The target is a bacterial Sel1 repeat family protein.

Target sequence: MNNYTKTLADGLSAYEQRNYKQAAEIWAVLANQGDAEAQFSLGVMFKNGIGVPQNDTEAMGWLRKSADQNHEHAKLIVDVIDRESEDNVPVPPQS

Starting nanobody, numbered sequentially along the chain: QVQLVESGGGLVQAGGSLRLSCAASGSISSNNAMGWYRQAPGKERELVAAIFHNGLTFYADSVKGRFTISRDNAKNTVYLQMNSLKPEDTAVYYCNFRQQVVRGGRYVWESYWGKGTPVTVSS

The two are predicted to dock like this:
């Protein structure tokens, strides 16, 4: 019936064989279904431009969805990116 | 319980290269990540690079294109190749190992840190 059902491991197998576009396609299906690990993996692929054209906006969108589900590594990456953005904001004078 | 052994720091001229390594041993689960953080004097510790259980990598913007993280899964050893070093890279570099384990019937994340290895980049 569901011949199109792919697992996280199918995405990983594609990735290990350097079939990066296929890995991203498999993880995109799972990510759209709400899988936090797939959202994390897809977000990193967009951040690196591997299997998909590099895109920071798309990467952050997926990483935040994964982090909102308490994915440990996604939370870490989101914190790093948010801190890098804040480093350019002037420090207000102390009262 | 996981133990980390770091090596490879030192003093190097700007534009130079260093390679850090960190071996993890002990009770290692399959769902883990290894990485490198750094802390310069008076600054908060920051993530430099990570490599995850699925082989994906992440780099801080400040090191992207200059640093390469890699992993030997058979040895549970992570490496950081640091090229084109700048004085701004001067810091203590800490190996980090994170893994998901079962404690009391629940999944928890445990984090382990190396003792740190100083890197000084002179101008």

All structures and binding effects described here come from computation, not experiment.

The first mutant carries N54M in the binder's CDR2, and the predicted verdict is reduced binding. Asn54 hydrogen-bonds to target Ser41, whereas methionine gives up that bond and rests against target Leu12. The nonpolar contact is apparently a poor exchange for the polar one, and the starting design remains the template.

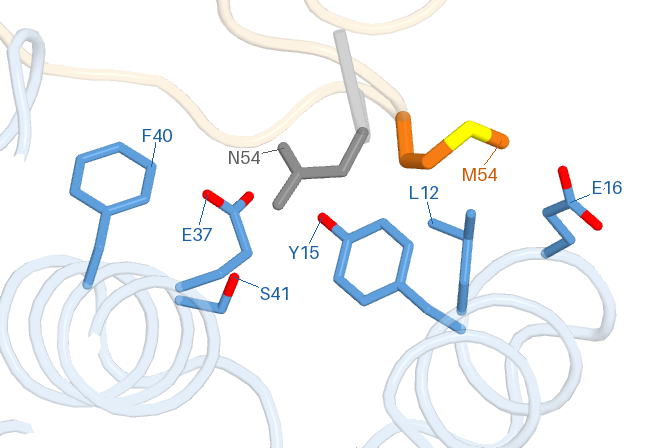
N54M near target Leu12, Tyr15 and Ser41, with the old side chain in gray, the new one in orange and target residues in blue. Dashes in these pictures mark polar contacts in a single prediction; the description keeps to bonds found in a majority of the models.

In the R98S mutant, altered in CDR3, the modelled interaction with the target is strengthened. Arg98 forms a salt bridge with target Glu72; serine instead hydrogen-bonds to the neighboring His73, and binder Trp109 gains a hydrogen bond to the backbone of target Asn70. The smaller side chain may let the loop settle more comfortably. R98S enters the template.

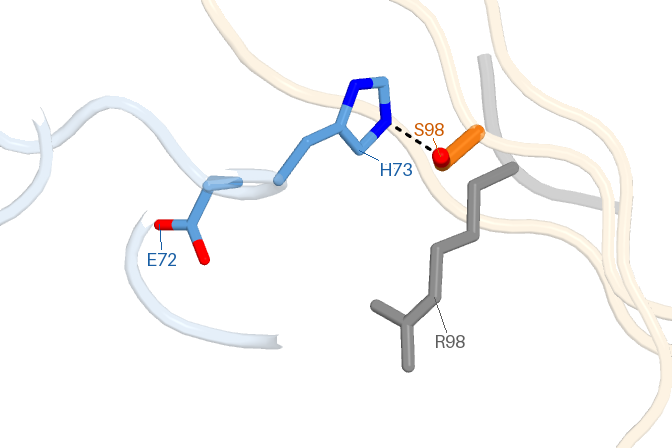
R98S beside target Glu72 and His73.

Per the model, N32P with N54S lowers affinity. Proline loses the marginal contact of binder Asn32 with target His73, while Ser54 lacks the bond to target Ser41 and only grazes Leu12. The hydrogen bonds from binder His53 to target Glu37 and from binder Trp109 to target Asn70 also disappear. Neither substitution is kept.

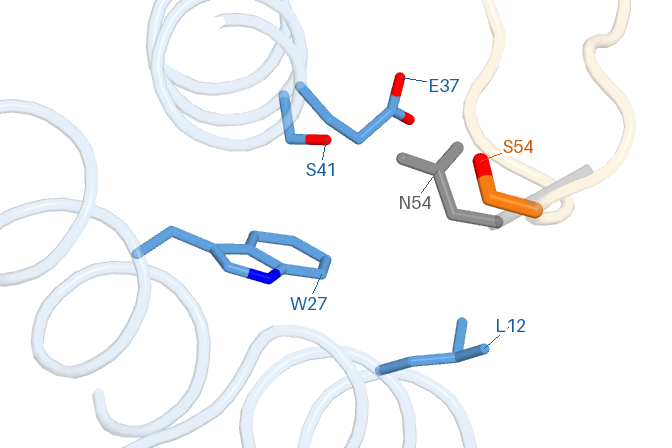
N54S with target Leu12, Trp27, Glu37 and Ser41.

Predicted binding by the mutant with N54S alone trails that of the template. Serine brushes target Leu12, Tyr15 and Trp27 but makes no bond to Ser41. This substitution is therefore costly even without the proline. Polarity seems insufficient here without the reach and geometry of the asparagine amide.

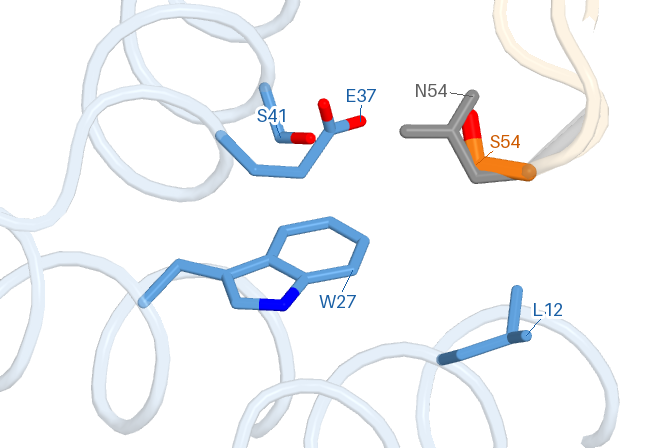
The single substitution N54S among target Leu12, Trp27, Glu37 and Ser41.

F52W, within CDR2, is predicted to disfavor binding strongly. Phe52 lies against target Phe40, His73 and Ile77, and with tryptophan the binder cannot be placed reliably. The larger ring may not fit this site, although there are no dependable new contacts to confirm that.

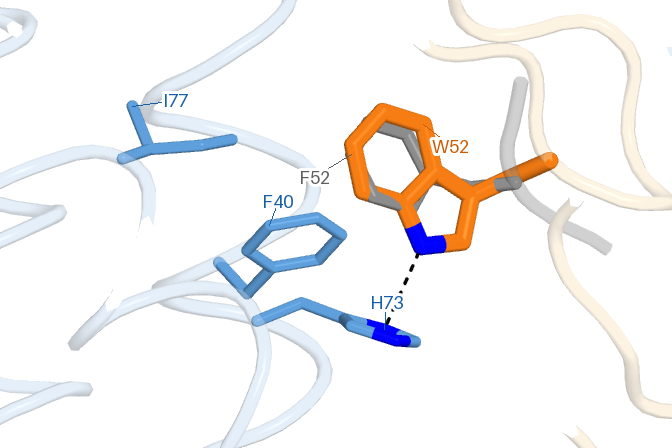
F52W with target Phe40, His73 and Ile77.

The computed verdict on F52V is greatly reduced binding. Again no reliable arrangement of the complex emerges. A short, branched valine presumably cannot cover the surface that the phenyl ring spans. Together with the tryptophan result, this suggests a site that selects for shape as well as hydrophobicity.

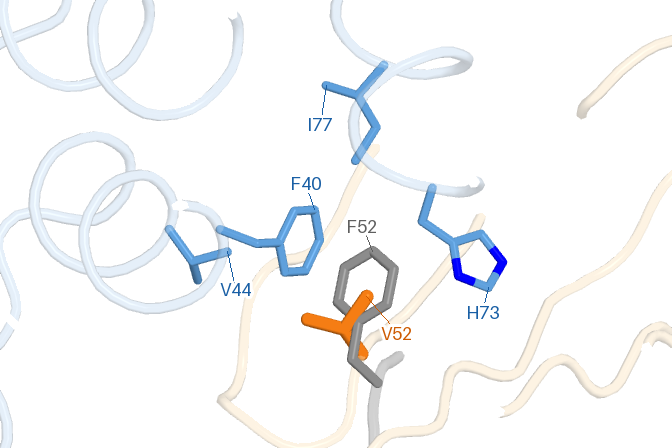
F52V with target Phe40, Val44, His73 and Ile77.

In the mutant combining F52W and F58W, the predicted interaction is severely weakened. Binder Phe58 normally sits against target Lys47, Ile77, Val80 and Ile81, but this mutant has no trustworthy placement. Since F52W alone causes a large loss, the pair says little about tryptophan at position 58. Both phenylalanines stay.

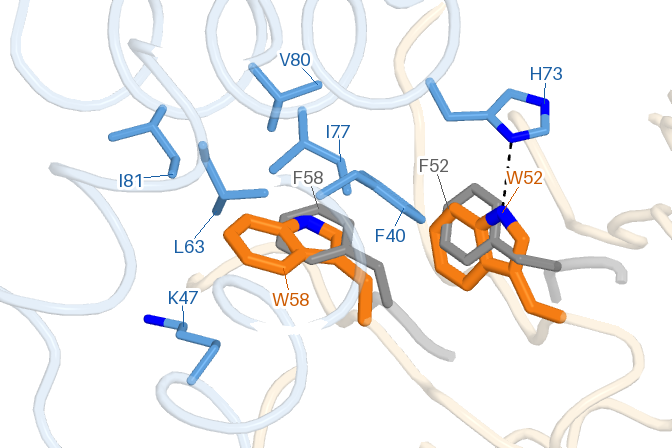
F52W and F58W with target Phe40, Lys47, His73, Ile77, Val80 and Ile81.

According to the model, N31K with S98R lowers affinity. Lys31 loses the faint contact of asparagine with target Glu37. Arg98 recovers its salt bridge to target Glu72 at the expense of the bond to His73. Binder Ala33 also loses its packing against that histidine, and binder His53 and Trp109 lose their hydrogen bonds. The result agrees with the earlier preference for Ser98, though Lys31 may contribute.

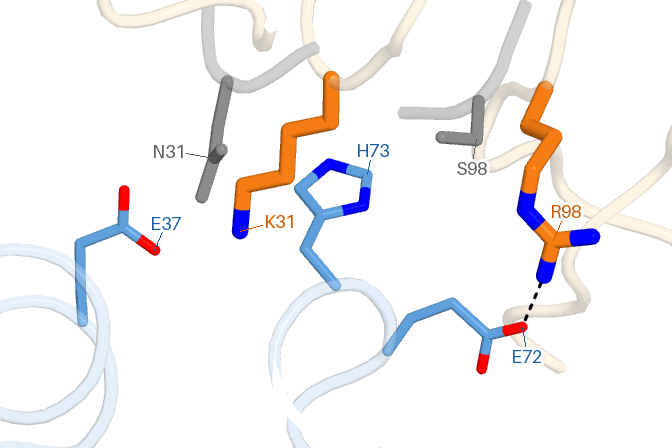
N31K and S98R with target Glu37, Glu72 and His73.

Modelled binding by the mutant with T57L and S98T falls far below that of the template. Binder residue 57 bonds to target Asn48 through its backbone, and leucine preserves this. Thr98 keeps the hydrogen bond to target His73 and adds packing against it. These contacts do not explain the loss, which cannot be assigned to either substitution.

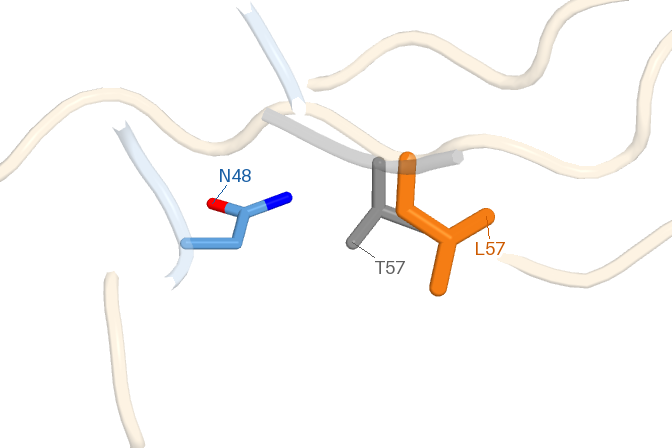
T57L beside target Asn48.

G55P and L56V, together in CDR2, are expected to disfavor binding strongly. Proline presses on target Tyr15, which Gly55 only skims. Leu56, however, spans target Tyr15, Ser41, Val44 and Met45, and valine retains only Val44. The binder shifts, and its His53 and Trp109 lose their hydrogen bonds. A stiffer turn, a shorter side chain or both could be responsible.

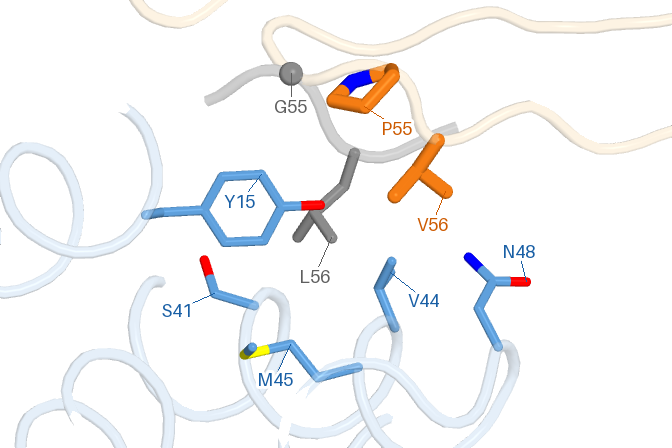
G55P and L56V with target Tyr15, Ser41, Val44 and Met45.

For A33T with M34R, in CDR1, the predicted verdict is improved binding. Ala33 simply rests against target His73; threonine keeps this packing and, having a hydroxyl, can add a hydrogen bond, as it does here. Meanwhile binder Ser98 loses its bond to that histidine, and binder Trp109 its bond to target Asn70. Residue 34 makes no lasting target contact as either methionine or arginine. Thr33 offers the more visible explanation, but its effect is not isolated, and both substitutions join the template.

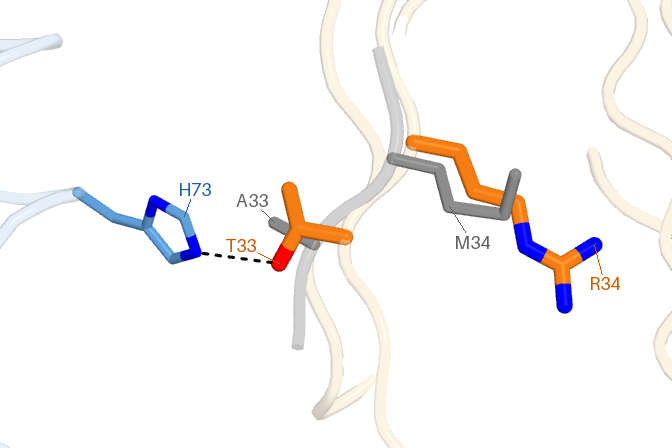
A33T and M34R with target His73.

In the mutant with Q100E and Y107K, the computed interaction is strengthened. Neither CDR3 position makes steady contact with the target before or after, so direct contacts do not account for the gain. The new opposite charges might influence the loop's conformation, but that is conjecture. Both are carried forward.

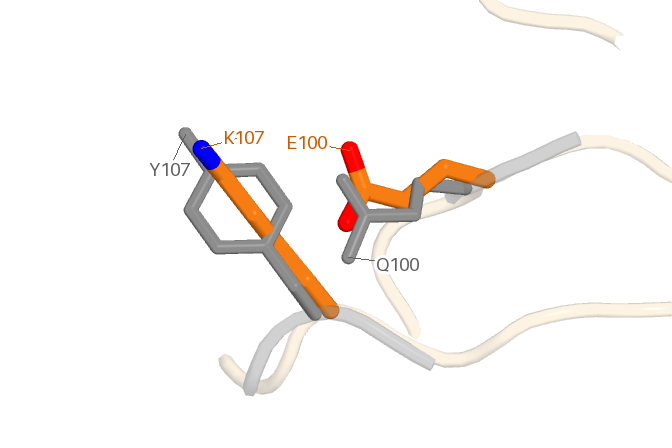
Q100E and Y107K, with no target residue near enough to be drawn.

Per the model, T33Y with T57N sharply lowers affinity. Tyrosine lies against target His73 and Leu76 but lacks the hydrogen bond made by Thr33. Asn57 preserves the backbone bond to target Asn48, and binder Asp61 gains a salt bridge to target Lys47. The lost bond or the added bulk may matter, as may the removal of Thr57, a change shared with an earlier mutant that also fares very poorly.

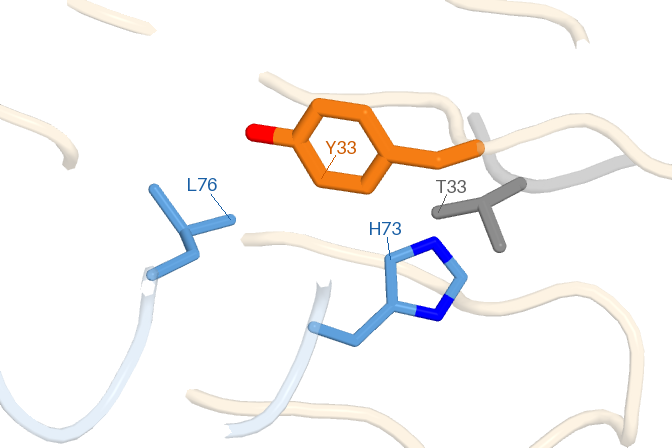
T33Y against target His73 and Leu76.

Predicted binding by the mutant with N54W and L56F lags far behind that of the template. The original residues supply the hydrogen bond to target Ser41 and packing on Tyr15, Ser41 and Val44. With the substitutions, no dependable complex is obtained. Two aromatic side chains so close together may overcrowd this part of the interface.

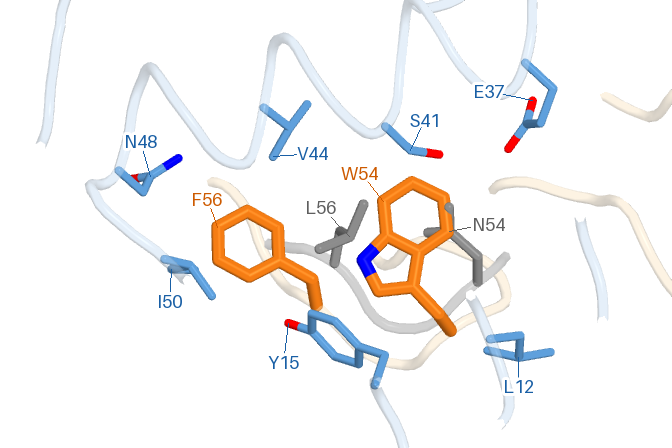
N54W and L56F near target Leu12, Tyr15, Ser41 and Val44.

Within the same loop, H53Y with G55N is computed to disfavor binding heavily. Tyr53 keeps the hydrogen bond to target Glu37 and adds packing there, while Asn55, like glycine, only brushes target Tyr15. Binder Asp61 and Lys64 gain, respectively, a salt bridge to target Lys47 and a hydrogen bond to its backbone. The contacts leave the loss unexplained. One possibility, consistent with the mutant containing G55P, is that the turn needs the flexibility of glycine.

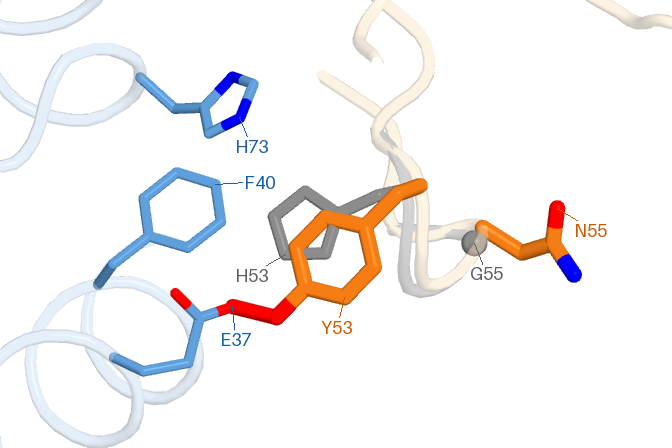
H53Y and G55N with target Glu37, Phe40 and His73.

The modelled verdict on F52L with L56D is greatly reduced binding. The binder's position becomes too uncertain for new contacts to be read. Leucine removes the aromatic ring that meets target Phe40, His73 and Ile77, and aspartate brings a charge to the position facing target Tyr15 and Val44. Either could plausibly disrupt this largely nonpolar packing.

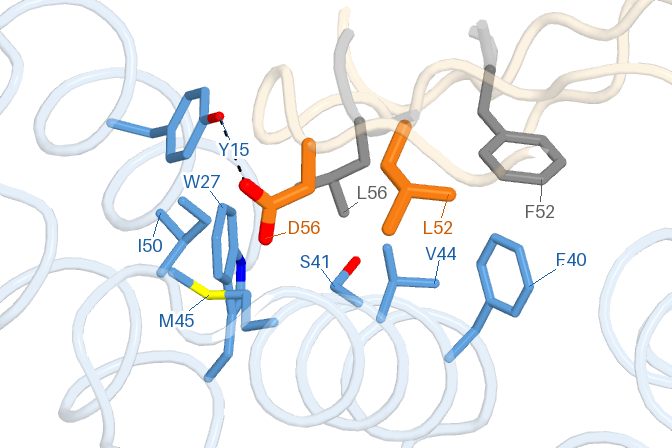
F52L and L56D with target Tyr15, Phe40, Ser41 and Val44.

In the mutant with N54V and L56V, the predicted interaction is much weakened. Val54 touches target Trp27, but its side chain cannot hydrogen-bond to Ser41. Val56 keeps target Tyr15 and Val44 while also losing Ser41. Both positions thus release the same target residue, which may underlie the loss.

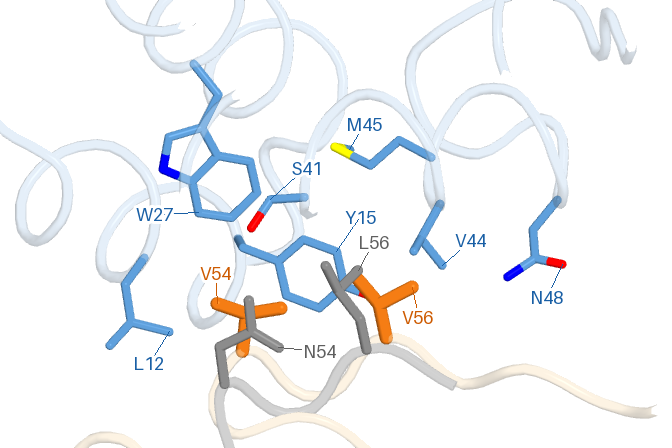
N54V and L56V with target Tyr15, Trp27, Ser41 and Val44.

By the model's account, L56F alone greatly lowers affinity. Phenylalanine keeps the contacts of leucine with target Tyr15, Ser41 and Val44 and extends to Trp27 and Met45. Touching more of the target evidently need not mean fitting it better, and the rigid ring may strain a site suited to leucine. This substitution could also account for much of the loss when it is paired with N54W.

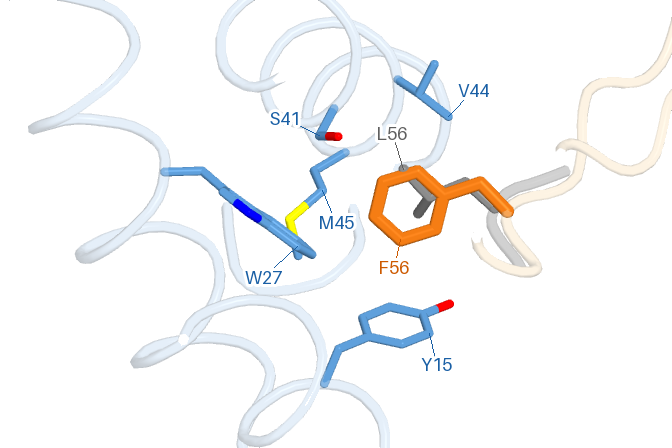
L56F among target Tyr15, Trp27, Ser41, Val44 and Met45.

The best design overall carries A33T, M34R, R98S, Q100E and Y107K. It is predicted to bind far better than the starting nanobody, and its interface is modelled with confidence.

Final sequence: QVQLVESGGGLVQAGGSLRLSCAASGSISSNNTRGWYRQAPGKERELVAAIFHNGLTFYADSVKGRFTISRDNAKNTVYLQMNSLKPEDTAVYYCNFSQEVVRGGRKVWESYWGKGTPVTVSS

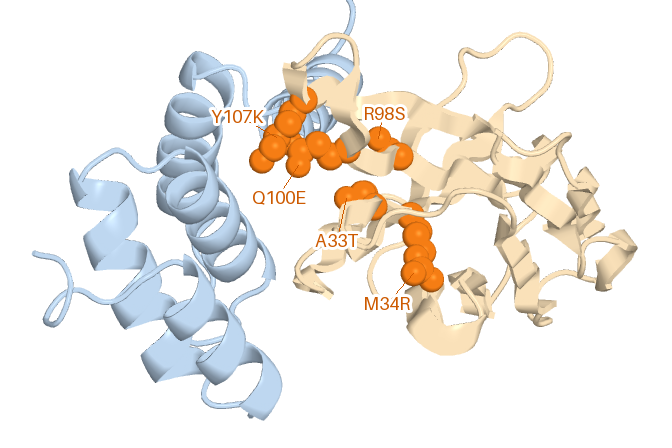
The final complex, with the target in pale blue, the binder in pale orange and the side chains that differ from the start as orange spheres.

Against this target, the predictions favor an interface carried mainly by an unchanged CDR2. Binder Phe52 and Phe58 cover the helical surface around target Phe40, Ile77, Val80 and Ile81, and a medium-sized aliphatic Leu56 fits against target Tyr15, Ser41 and Val44. Hydrogen bonds from binder His53, Asn54 and the Thr57 backbone engage target Glu37, Ser41 and Asn48, respectively. Outside this loop, binder Leu47 meets target Leu76 and Val80, binder Asp61 meets target Glu84, and binder Trp109 lies on target Glu72 and His73, although none of these positions is varied.

Near target His73, the predictions favor small polar side chains: serine over arginine at binder position 98, and threonine at 33, introduced along with Arg34. The Glu100 and Lys107 pair is also favored, despite making no steady target contact. The clearest changes to avoid are a larger or smaller side chain at 52, loss of the amide at 54, and phenylalanine at 56. Valine or aspartate at 56, tyrosine at 33 or 53, and replacement of Gly55 or Thr57 also look unfavorable, though only on the evidence of double mutants.